# Reshaping an antibody around a lysine on DjlA

A lysine sits where a loop meets a helix on this target, offering a positive charge, a long hydrocarbon stem and backbone groups for hydrogen bonding. It belongs to a Winogradskyella protein containing a co-chaperone DjlA N-terminal domain, and our binder is an antibody Fv. All structures and binding effects here are model predictions, so experiments could tell a different story.

Target sequence: MTVALLQHISYLFYAIAKADNTLSMDEYRSLTEILKRHWTSLDEEQIEVITTQFNALQKANRSPESCFDAFIAYVHQHPEEFTKALRTLLLRSANKIAYAFAKMSKNELHYIAKLSLEFKKINT

Starting design: VH: EVQLVESGGGLVQPGRSLRLSCAASGFTFDYHIMHWVRQVPGKGLEWVSGINNNGLLTGYVKSVKGRFTISRDNAKNSLYLQMNSLRAEDTALYYCVKDADLVTMTDYDVSWGQGTLVTVSS VL: DIQMTQSPSTLSASVGDRVTITCRASQSINDDLAWYQQKPGKAPKFLIYKASNLHRGTPSRFSGSGDGTEFSLTISSLQPDDFATYYCLEDKYLALTFGQGTKVEIK

A model of the two together, with the target as the first chain:
Amino acid sequence: MTVALLQHISYLFYAIAKADNTLSMDEYRSLTEILKRHWTSLDEEQIEVITTQFNALQKANRSPESCFDAFIAYVHQHPEEFTKALRTLLLRSANKIAYAFAKMSKNELHYIAKLSLEFKKINT
Amino acid sequence: EVQLVESGGGLVQPGRSLRLSCAASGFTFDYHIMHWVRQVPGKGLEWVSGINNNGLLTGYVKSVKGRFTISRDNAKNSLYLQMNSLRAEDTALYYCVKDADLVTMTDYDVSWGQGTLVTVSS
Amino acid sequence: DIQMTQSPSTLSASVGDRVTITCRASQSINDDLAWYQQKPGKAPKFLIYKASNLHRGTPSRFSGSGDGTEFSLTISSLQPDDFATYYCLEDKYLALTFGQGTKVEIK
Repeated sequence: MTVALLQHISYLFYAIAKADNTLSMDEYRSLTEILKRHWTSLDEEQIEVITTQFNALQKANRSPESCFDAFIAYVHQHPEEFTKALRTLLLRSANKIAYAFAKMSKNELHYIAKLSLEFKKINT
Repeated sequence: EVQLVESGGGLVQPGRSLRLSCAASGFTFDYHIMHWVRQVPGKGLEWVSGINNNGLLTGYVKSVKGRFTISRDNAKNSLYLQMNSLRAEDTALYYCVKDADLVTMTDYDVSWGQGTLVTVSS
Repeated sequence: DIQMTQSPSTLSASVGDRVTITCRASQSINDDLAWYQQKPGKAPKFLIYKASNLHRGTPSRFSGSGDGTEFSLTISSLQPDDFATYYCLEDKYLALTFGQGTKVEIK
């Protein structure tokens, strides 16, 4: 995966994590667990690209909406990079970040709903 | 006009299974969270299960987890509840419930069907 | 888990009375609270969303207030059609949490 793709994946994860305009320790812990357990094709340097960008977005206090829109713009510019396997992994990762058992907020679910609709447009 | 029509209720013995269905119309079904909510006659309302617009996220009340499965078929505008290992305490009127439009976030209306009765008795 | 506590459980009132029902959340839910009316043998009817907004068709004698953990539903002048059970509902999350209900009875 390219650095640009990894950085834009960070925009998506940040938007989900910050959807209620607060970042909880549970959401941050979910990010690191997802990367270690489920993104097994990434080496340590590639994981650091994601976490470094995520922390930069948090320090800048970027709005969730602006980061989500930046990710979707990247999807529109590079639809070929978003294979069926990557789209599936991204949706599952977004769900795990949002997941509190039966406690996912509707703001987090909103971004997941929009993501799913954008991925359906790729139709591959 | 939103319409939610439940079916599949009935009398069954403990340990048996039922499948509830809900036919939905009058709204963009695959934009909405959907739920099953139950009510024992003369008692309060209890949320049973919920499912997001694309079906990837589900939730269950503790007493039914592992026994009940919520699902949806967005092509058929239909919501389902598979109820296995039924118990006497599952006896209730089961409502199909339309919740928030997750895509637009502009529809906060929660709409209810008329319910389908499930009776679990020996 | 969020808990919703309504009070009173039962309220006796006369036509024309001002009635207030309270709902308390165990943690902040901002304004993500709805109110419902239910009559025997009928599905719940939507009254108020986002704590204070009247759903279309809700009579203007109904009003809601609150934010965070403390919410109320007020009926300014009780009418015969208003004798029912009222529920608050927390709707911030995928899981819904209902209050236990308040039965408004004729005195």

Numbering runs sequentially along each chain, rather than by an antibody scheme. The lysine is target Lys106. At the start, it forms a salt bridge with heavy-chain Asp99 and hydrogen-bonds to the backbones of light-chain Asp91 and Lys92. Heavy-chain loops also cover the helix that follows it, including target Leu109, His110, Ala113 and Leu117. Each round is compared with the parent, the best design so far.

## Round 1: heavy-chain p.Leu56Glu + p.Leu57Ile

These neighboring CDR-H2 substitutions give a predicted gain. Heavy-chain Ile57 keeps the old leucine's contacts with target Asn95 and Met104 and also reaches Leu109 and Ile112. Heavy-chain Glu56 gives up packing on target Leu91 and only grazes Asn95. Isoleucine's branching may suit this hydrophobic patch, though the pair does not separate the two effects. Both carry forward.

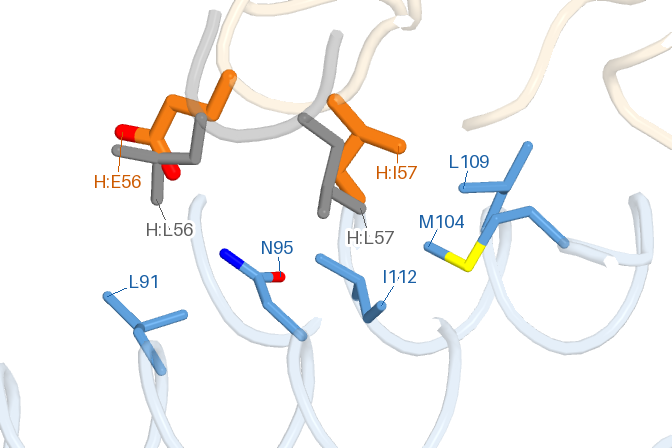
Heavy-chain p.Leu56Glu + p.Leu57Ile near target Leu91, Asn95, Met104, Leu109 and Ile112, with old side chains gray, new ones orange and target residues blue. Here and below, any dashes link polar atoms that lie close in one sampled model; a bond that most other predictions lack is treated as absent in the text.

## Round 2: heavy-chain p.Ala100Tyr + p.Met105Thr

This CDR-H3 pair is expected to enhance affinity. Heavy-chain Tyr100 lies against target Lys106 as alanine did, but offers a broad ring, while heavy-chain Thr105 largely loses methionine's contact with target His110. Elsewhere, heavy-chain Asp30 gains a salt bridge to target Lys120, and heavy-chain Asn53 rests on target Ala113. The benefit could be local or spread across the interface. This becomes the parent.

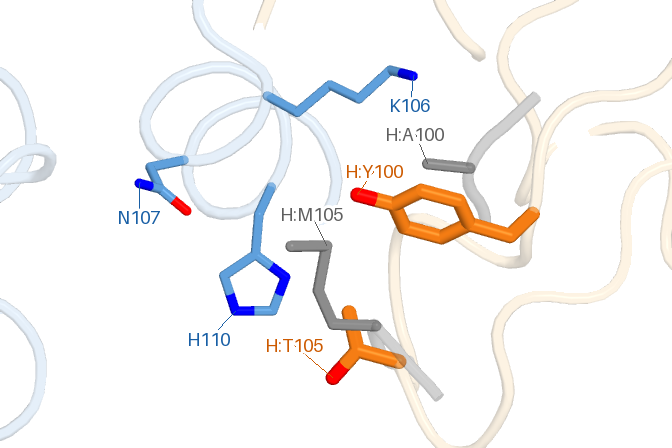
Heavy-chain p.Ala100Tyr + p.Met105Thr beside target Lys106, Asn107 and His110.

## Round 3: heavy-chain p.Asp30Met + light-chain p.Lys92Tyr

The variant underperforms in silico and is dropped. In CDR-H1, neutral heavy-chain Met30 cannot keep the salt bridge and merely brushes target Leu117 and Lys120. In CDR-L3, light-chain Tyr92 retains its backbone bond to target Lys106, adding a hydrogen bond to Asp20 and packing on Ser105. The lost charge pair may outweigh those additions.

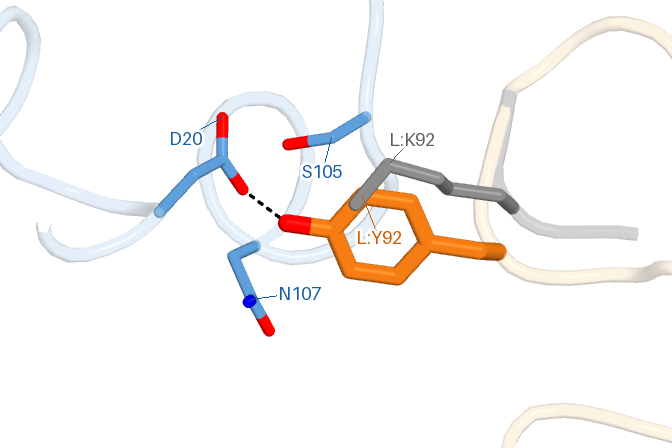
Light-chain p.Lys92Tyr with target Asp20, Ser105 and Asn107.

## Round 4: heavy-chain p.Tyr100Trp + light-chain p.Leu96Tyr

Two larger aromatics bring a large predicted loss, so the parent stays. Heavy-chain Tyr100 had packed against target Lys106, with light-chain Leu96 just reaching it. Crowding around the lysine is plausible, but the variant cannot be placed reliably enough to tell.

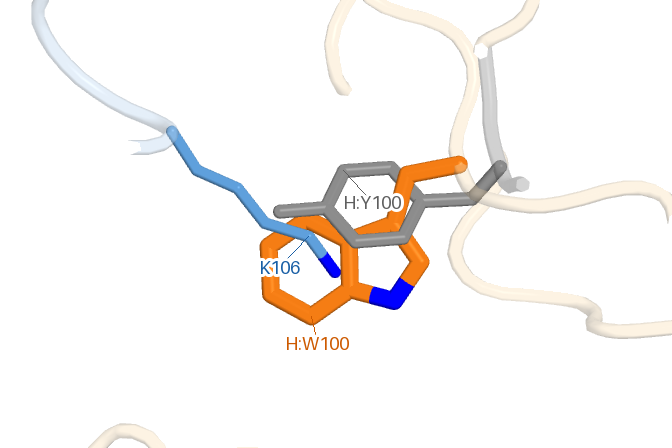
Heavy-chain p.Tyr100Trp beside target Lys106.

## Round 5: heavy-chain p.Asp99Gln + light-chain p.Asp91Arg

With both aspartates replaced, the design is predicted to bind far more weakly and is discarded. Heavy-chain Gln99 loses the salt bridge to target Lys106, light-chain Arg91 loses its backbone hydrogen bond, and heavy-chain Ile33 stops packing there. Heavy-chain Asp107 picks up a salt bridge instead. Removing two negative charges and adding a positive one probably makes a poorer home for a lysine.

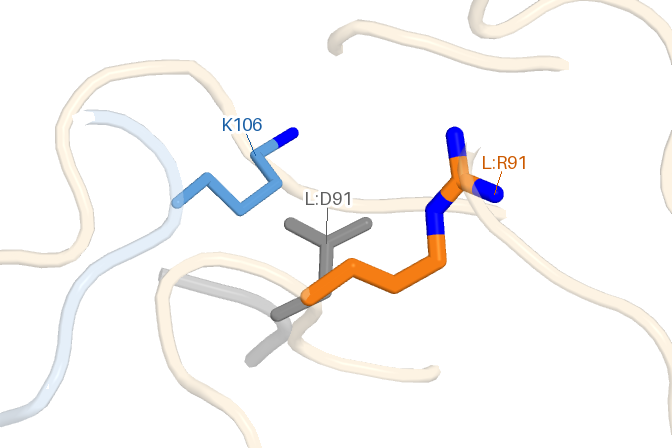
Light-chain p.Asp91Arg beside target Lys106.

## Round 6: heavy-chain p.Tyr31Leu + p.Ile57Tyr

Here the predicted loss is large, and neither substitution is kept. Heavy-chain Leu31 still contacts target Leu117. Heavy-chain Tyr57 hydrogen-bonds to the backbone of target Asn95 and reaches target Tyr99, but leaves Leu109 and Ile112. The salt bridge to target Lys120 and packing on Ala113 and His110 also go, suggesting a looser hold along the helix.

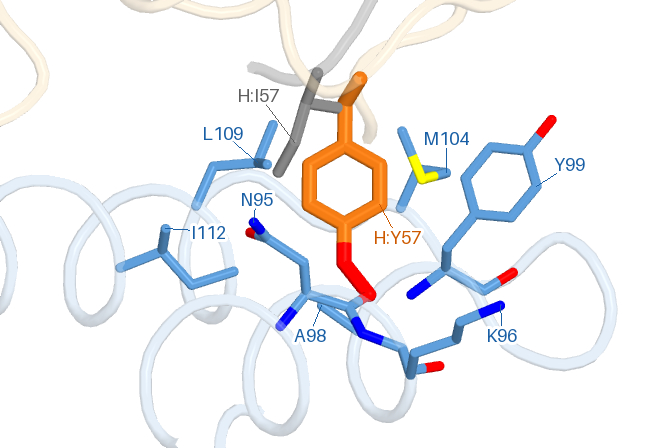
Heavy-chain p.Ile57Tyr among target Asn95, Tyr99, Met104, Leu109 and Ile112.

## Round 7: heavy-chain p.Asn52Arg + light-chain p.Tyr93His

This combination underperforms badly in silico and is set aside. Where asparagine only skimmed target Leu109 and Ile112, heavy-chain Arg52 packs on Leu109 and hydrogen-bonds to Asn95. Light-chain Tyr93 had covered the target loop from Ala102 to Ser105, whereas histidine holds only Ser105. The Lys120 salt bridge disappears too. Reduced loop coverage and a charge beside hydrophobic residues could both contribute.

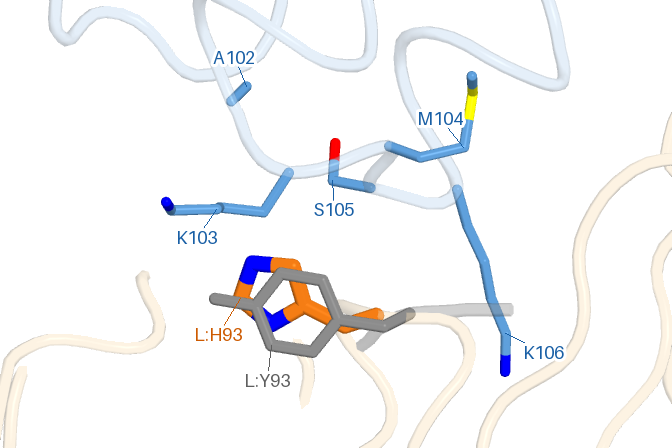
Light-chain p.Tyr93His along target Ala102, Lys103, Met104, Ser105 and Lys106.

## Round 8: heavy-chain p.Tyr31Phe + light-chain p.Asp91Ser

These substitutions are expected to reduce affinity, leaving the parent in place. Heavy-chain Phe31 still packs on target Leu117, and light-chain Ser91 keeps the backbone bond to target Lys106, so direct contacts explain little. The cost may lie in less negative charge near Lys106, or in heavy-chain Asp30 losing target Lys120, despite new CDR-H2 contacts with target Tyr99.

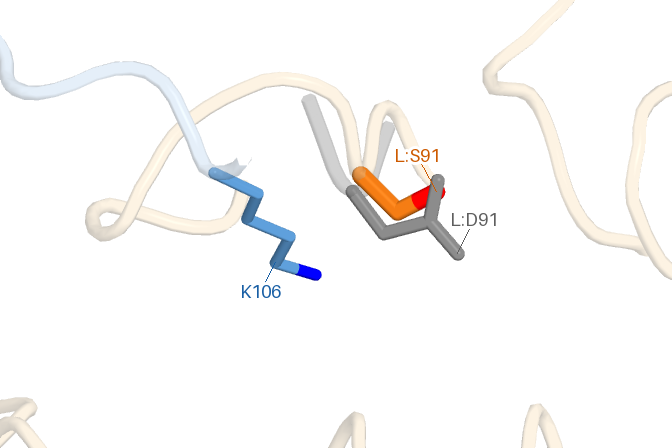
Light-chain p.Asp91Ser beside target Lys106.

## Round 9: heavy-chain p.Thr58Ala + light-chain p.Leu94Lys

A steep predicted loss rules this pair out. Heavy-chain Thr58 had no stable target contact, whereas light-chain Leu94 packed on target Met104 and Leu109 and shared a backbone bond with Met104. A charge in that greasy spot is the likelier problem, although no dependable pose emerges to confirm it.

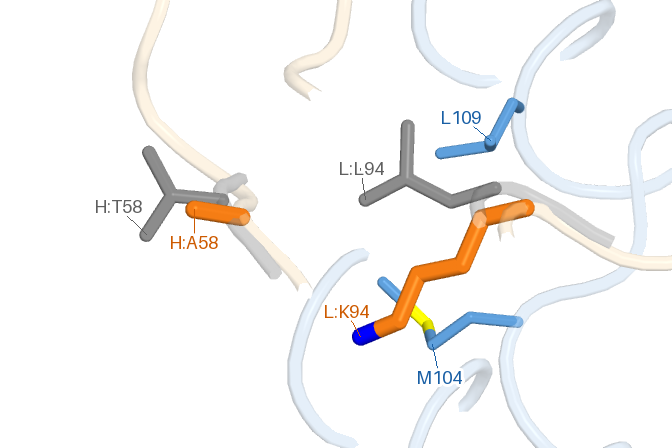
Heavy-chain p.Thr58Ala + light-chain p.Leu94Lys with target Met104 and Leu109.

## Round 10: heavy-chain p.Leu102Val + light-chain p.Lys92Gln

The design is predicted to bind much more weakly and goes no further. Heavy-chain Leu102 had nestled against target Lys106, Leu109 and His110, while light-chain Lys92 bonded to Lys106 through its backbone. Valine may be too short to fill leucine's place, but the modelled complex is too uncertain to show new contacts.

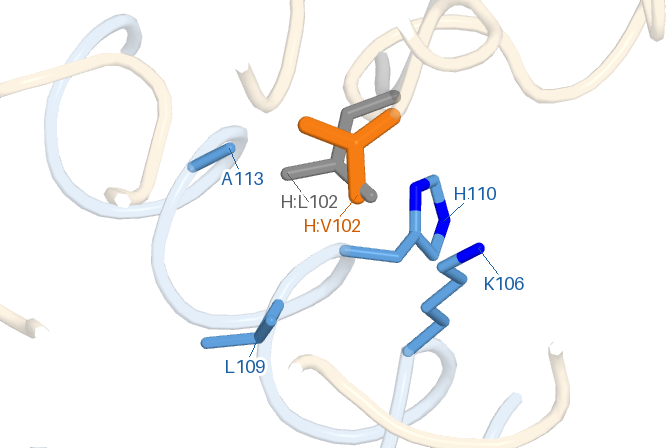
Heavy-chain p.Leu102Val among target Lys106, Leu109, His110 and Ala113.

## Round 11: heavy-chain p.Asp30Glu + p.Asn52Leu

This pair outperforms the parent in silico. The longer heavy-chain Glu30 keeps the salt bridge to target Lys120 and adds packing on Leu117. Heavy-chain Leu52 settles onto target Leu109 and Ile112, replacing a glancing polar contact with a hydrophobic one. Heavy-chain Asn53 also gains a hydrogen bond to the backbone of target Ala113. Either substitution could drive the gain, and both enter the new parent.

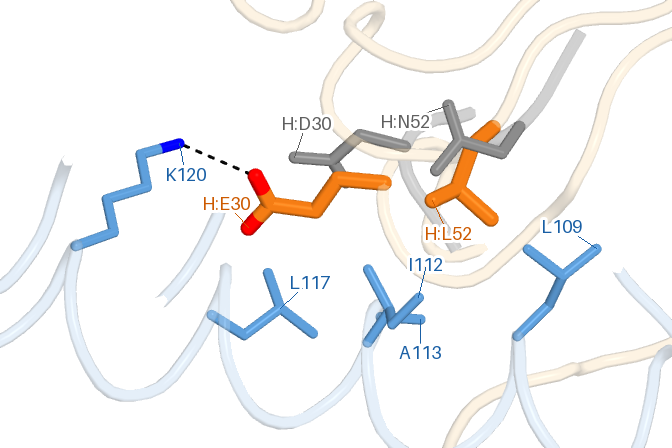
Heavy-chain p.Asp30Glu + p.Asn52Leu with target Leu109, Ile112, Ala113, Leu117 and Lys120.

## Round 12: light-chain p.Lys92Gln + p.Tyr93Ala

The result is a predicted loss, and the parent stands. Light-chain Gln92 preserves the backbone bond to target Lys106, but light-chain Ala93 only skims the loop where tyrosine packed on target Lys103 and Ser105. As with histidine earlier, a smaller side chain seems to leave this loop poorly covered.

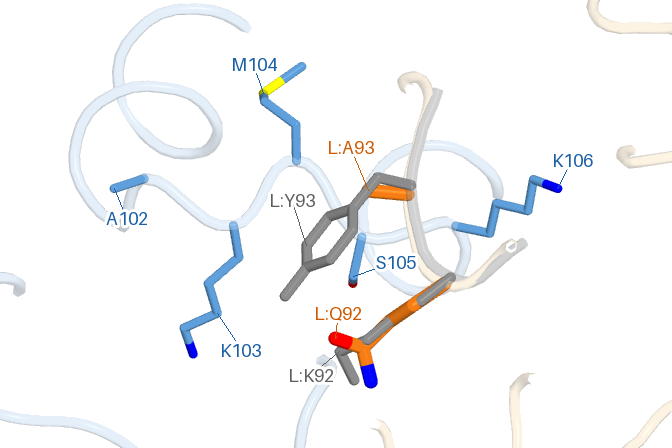
Light-chain p.Lys92Gln + p.Tyr93Ala along target Ala102 through Lys106.

## Round 13: heavy-chain p.Tyr31Leu + p.Ile33Phe

This CDR-H1 pair is expected to reduce affinity sharply and is not retained. Heavy-chain Leu31 scarcely reaches target Leu117, and heavy-chain Phe33 packs on target Leu109 instead of Lys106. Target Ala113 loses its hydrogen bond from heavy-chain Asn53 and trades heavy-chain Leu102 for Val103. The bulkier ring may be nudging the helix out of position.

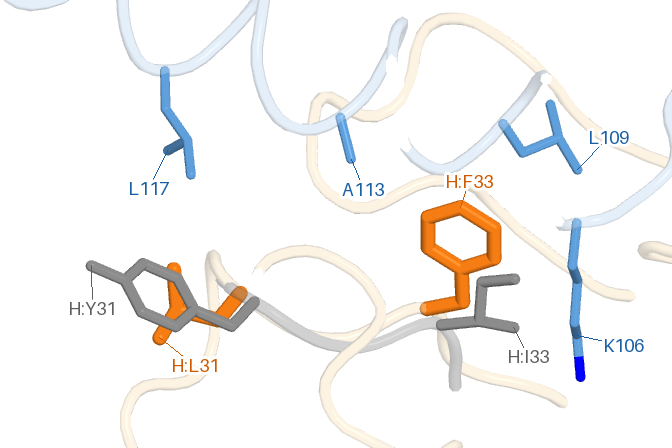
Heavy-chain p.Tyr31Leu + p.Ile33Phe with target Lys106, Leu109, Ala113 and Leu117.

## Round 14: heavy-chain p.Asp99Tyr + p.Leu102Phe

Adding these rings to CDR-H3 produces a large predicted loss, so the parent remains. Heavy-chain Tyr99 makes no lasting contact, forfeiting the salt bridge to target Lys106. Heavy-chain Phe102 keeps leucine's contacts except target Ala113. Lys106 leaves heavy-chain Ile33 and light-chain Asp91 for a hydrogen bond with heavy-chain Tyr100 and a salt bridge with light-chain Asp32. As in round 5, a substitute acid apparently fails to compensate.

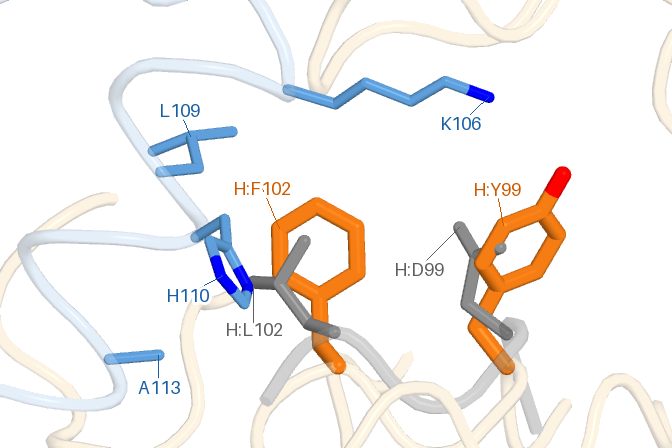
Heavy-chain p.Asp99Tyr + p.Leu102Phe with target Lys106, Leu109, His110 and Ala113.

## Round 15: heavy-chain p.Val103Phe + light-chain p.Lys92His

The variant falls far below the parent in silico and is dropped. Heavy-chain Phe103 extends valine's contact with target Leu117 to Ala113 and Lys114, and light-chain His92 adds packing on target Ser105. However, heavy-chain Leu102 stops packing on target Lys106, Leu109 and His110. The new ring may gain its contacts by displacing that well-seated neighbor.

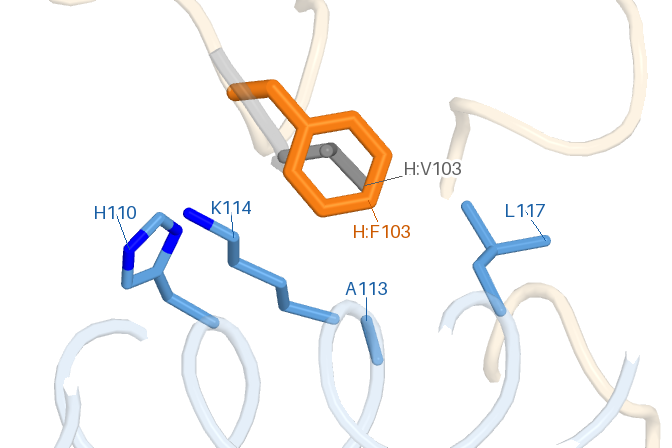
Heavy-chain p.Val103Phe with target His110, Ala113, Lys114 and Leu117.

## What this target wants

The round 11 design is the best overall, with a confidently modelled interface and a large predicted gain over the start. It carries heavy-chain p.Asp30Glu + p.Asn52Leu + p.Leu56Glu + p.Leu57Ile + p.Ala100Tyr + p.Met105Thr.

Final design: VH: EVQLVESGGGLVQPGRSLRLSCAASGFTFEYHIMHWVRQVPGKGLEWVSGILNNGEITGYVKSVKGRFTISRDNAKNSLYLQMNSLRAEDTALYYCVKDYDLVTTTDYDVSWGQGTLVTVSS VL: DIQMTQSPSTLSASVGDRVTITCRASQSINDDLAWYQQKPGKAPKFLIYKASNLHRGTPSRFSGSGDGTEFSLTISSLQPDDFATYYCLEDKYLALTFGQGTKVEIK

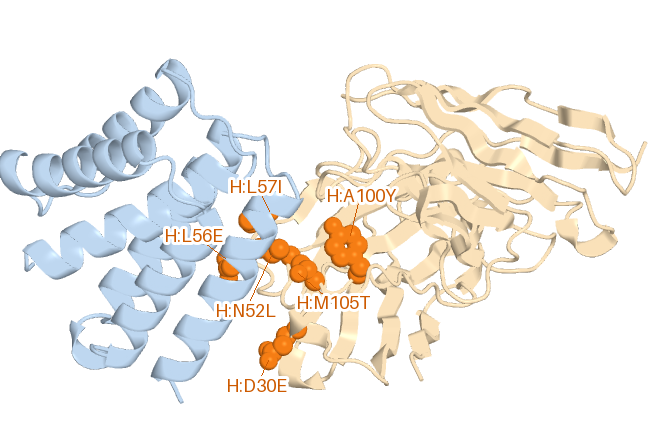
The final complex, with the target pale blue, the binder pale orange and side chains that differ from the start as orange spheres.

Since substitutions came in pairs, individual preferences remain inferences. Around target Lys106, the predictions favor an acid at heavy-chain 99, packing from heavy-chain Ile33 and Tyr100, and backbone hydrogen bonds from light-chain Asp91 and Lys92. The preceding target loop appears to suit a broad ring, light-chain Tyr93, alongside hydrophobic light-chain Leu94.

Along the helix, they favor medium-sized aliphatic side chains: heavy-chain Leu52, Ile57 and Leu102 across target Met104, Leu109, His110 and Ile112. Farther on, heavy-chain Asn53 hydrogen-bonds to target Ala113, heavy-chain Tyr31 and Val103 cover target Leu117, and an acid at heavy-chain 30 pairs with target Lys120.

They disfavor removing those acids, placing positive charge beside target Lys106 or the hydrophobic patch, shrinking light-chain Tyr93, resizing heavy-chain Leu102, and putting bulky rings at heavy-chain 33, 57 or 103.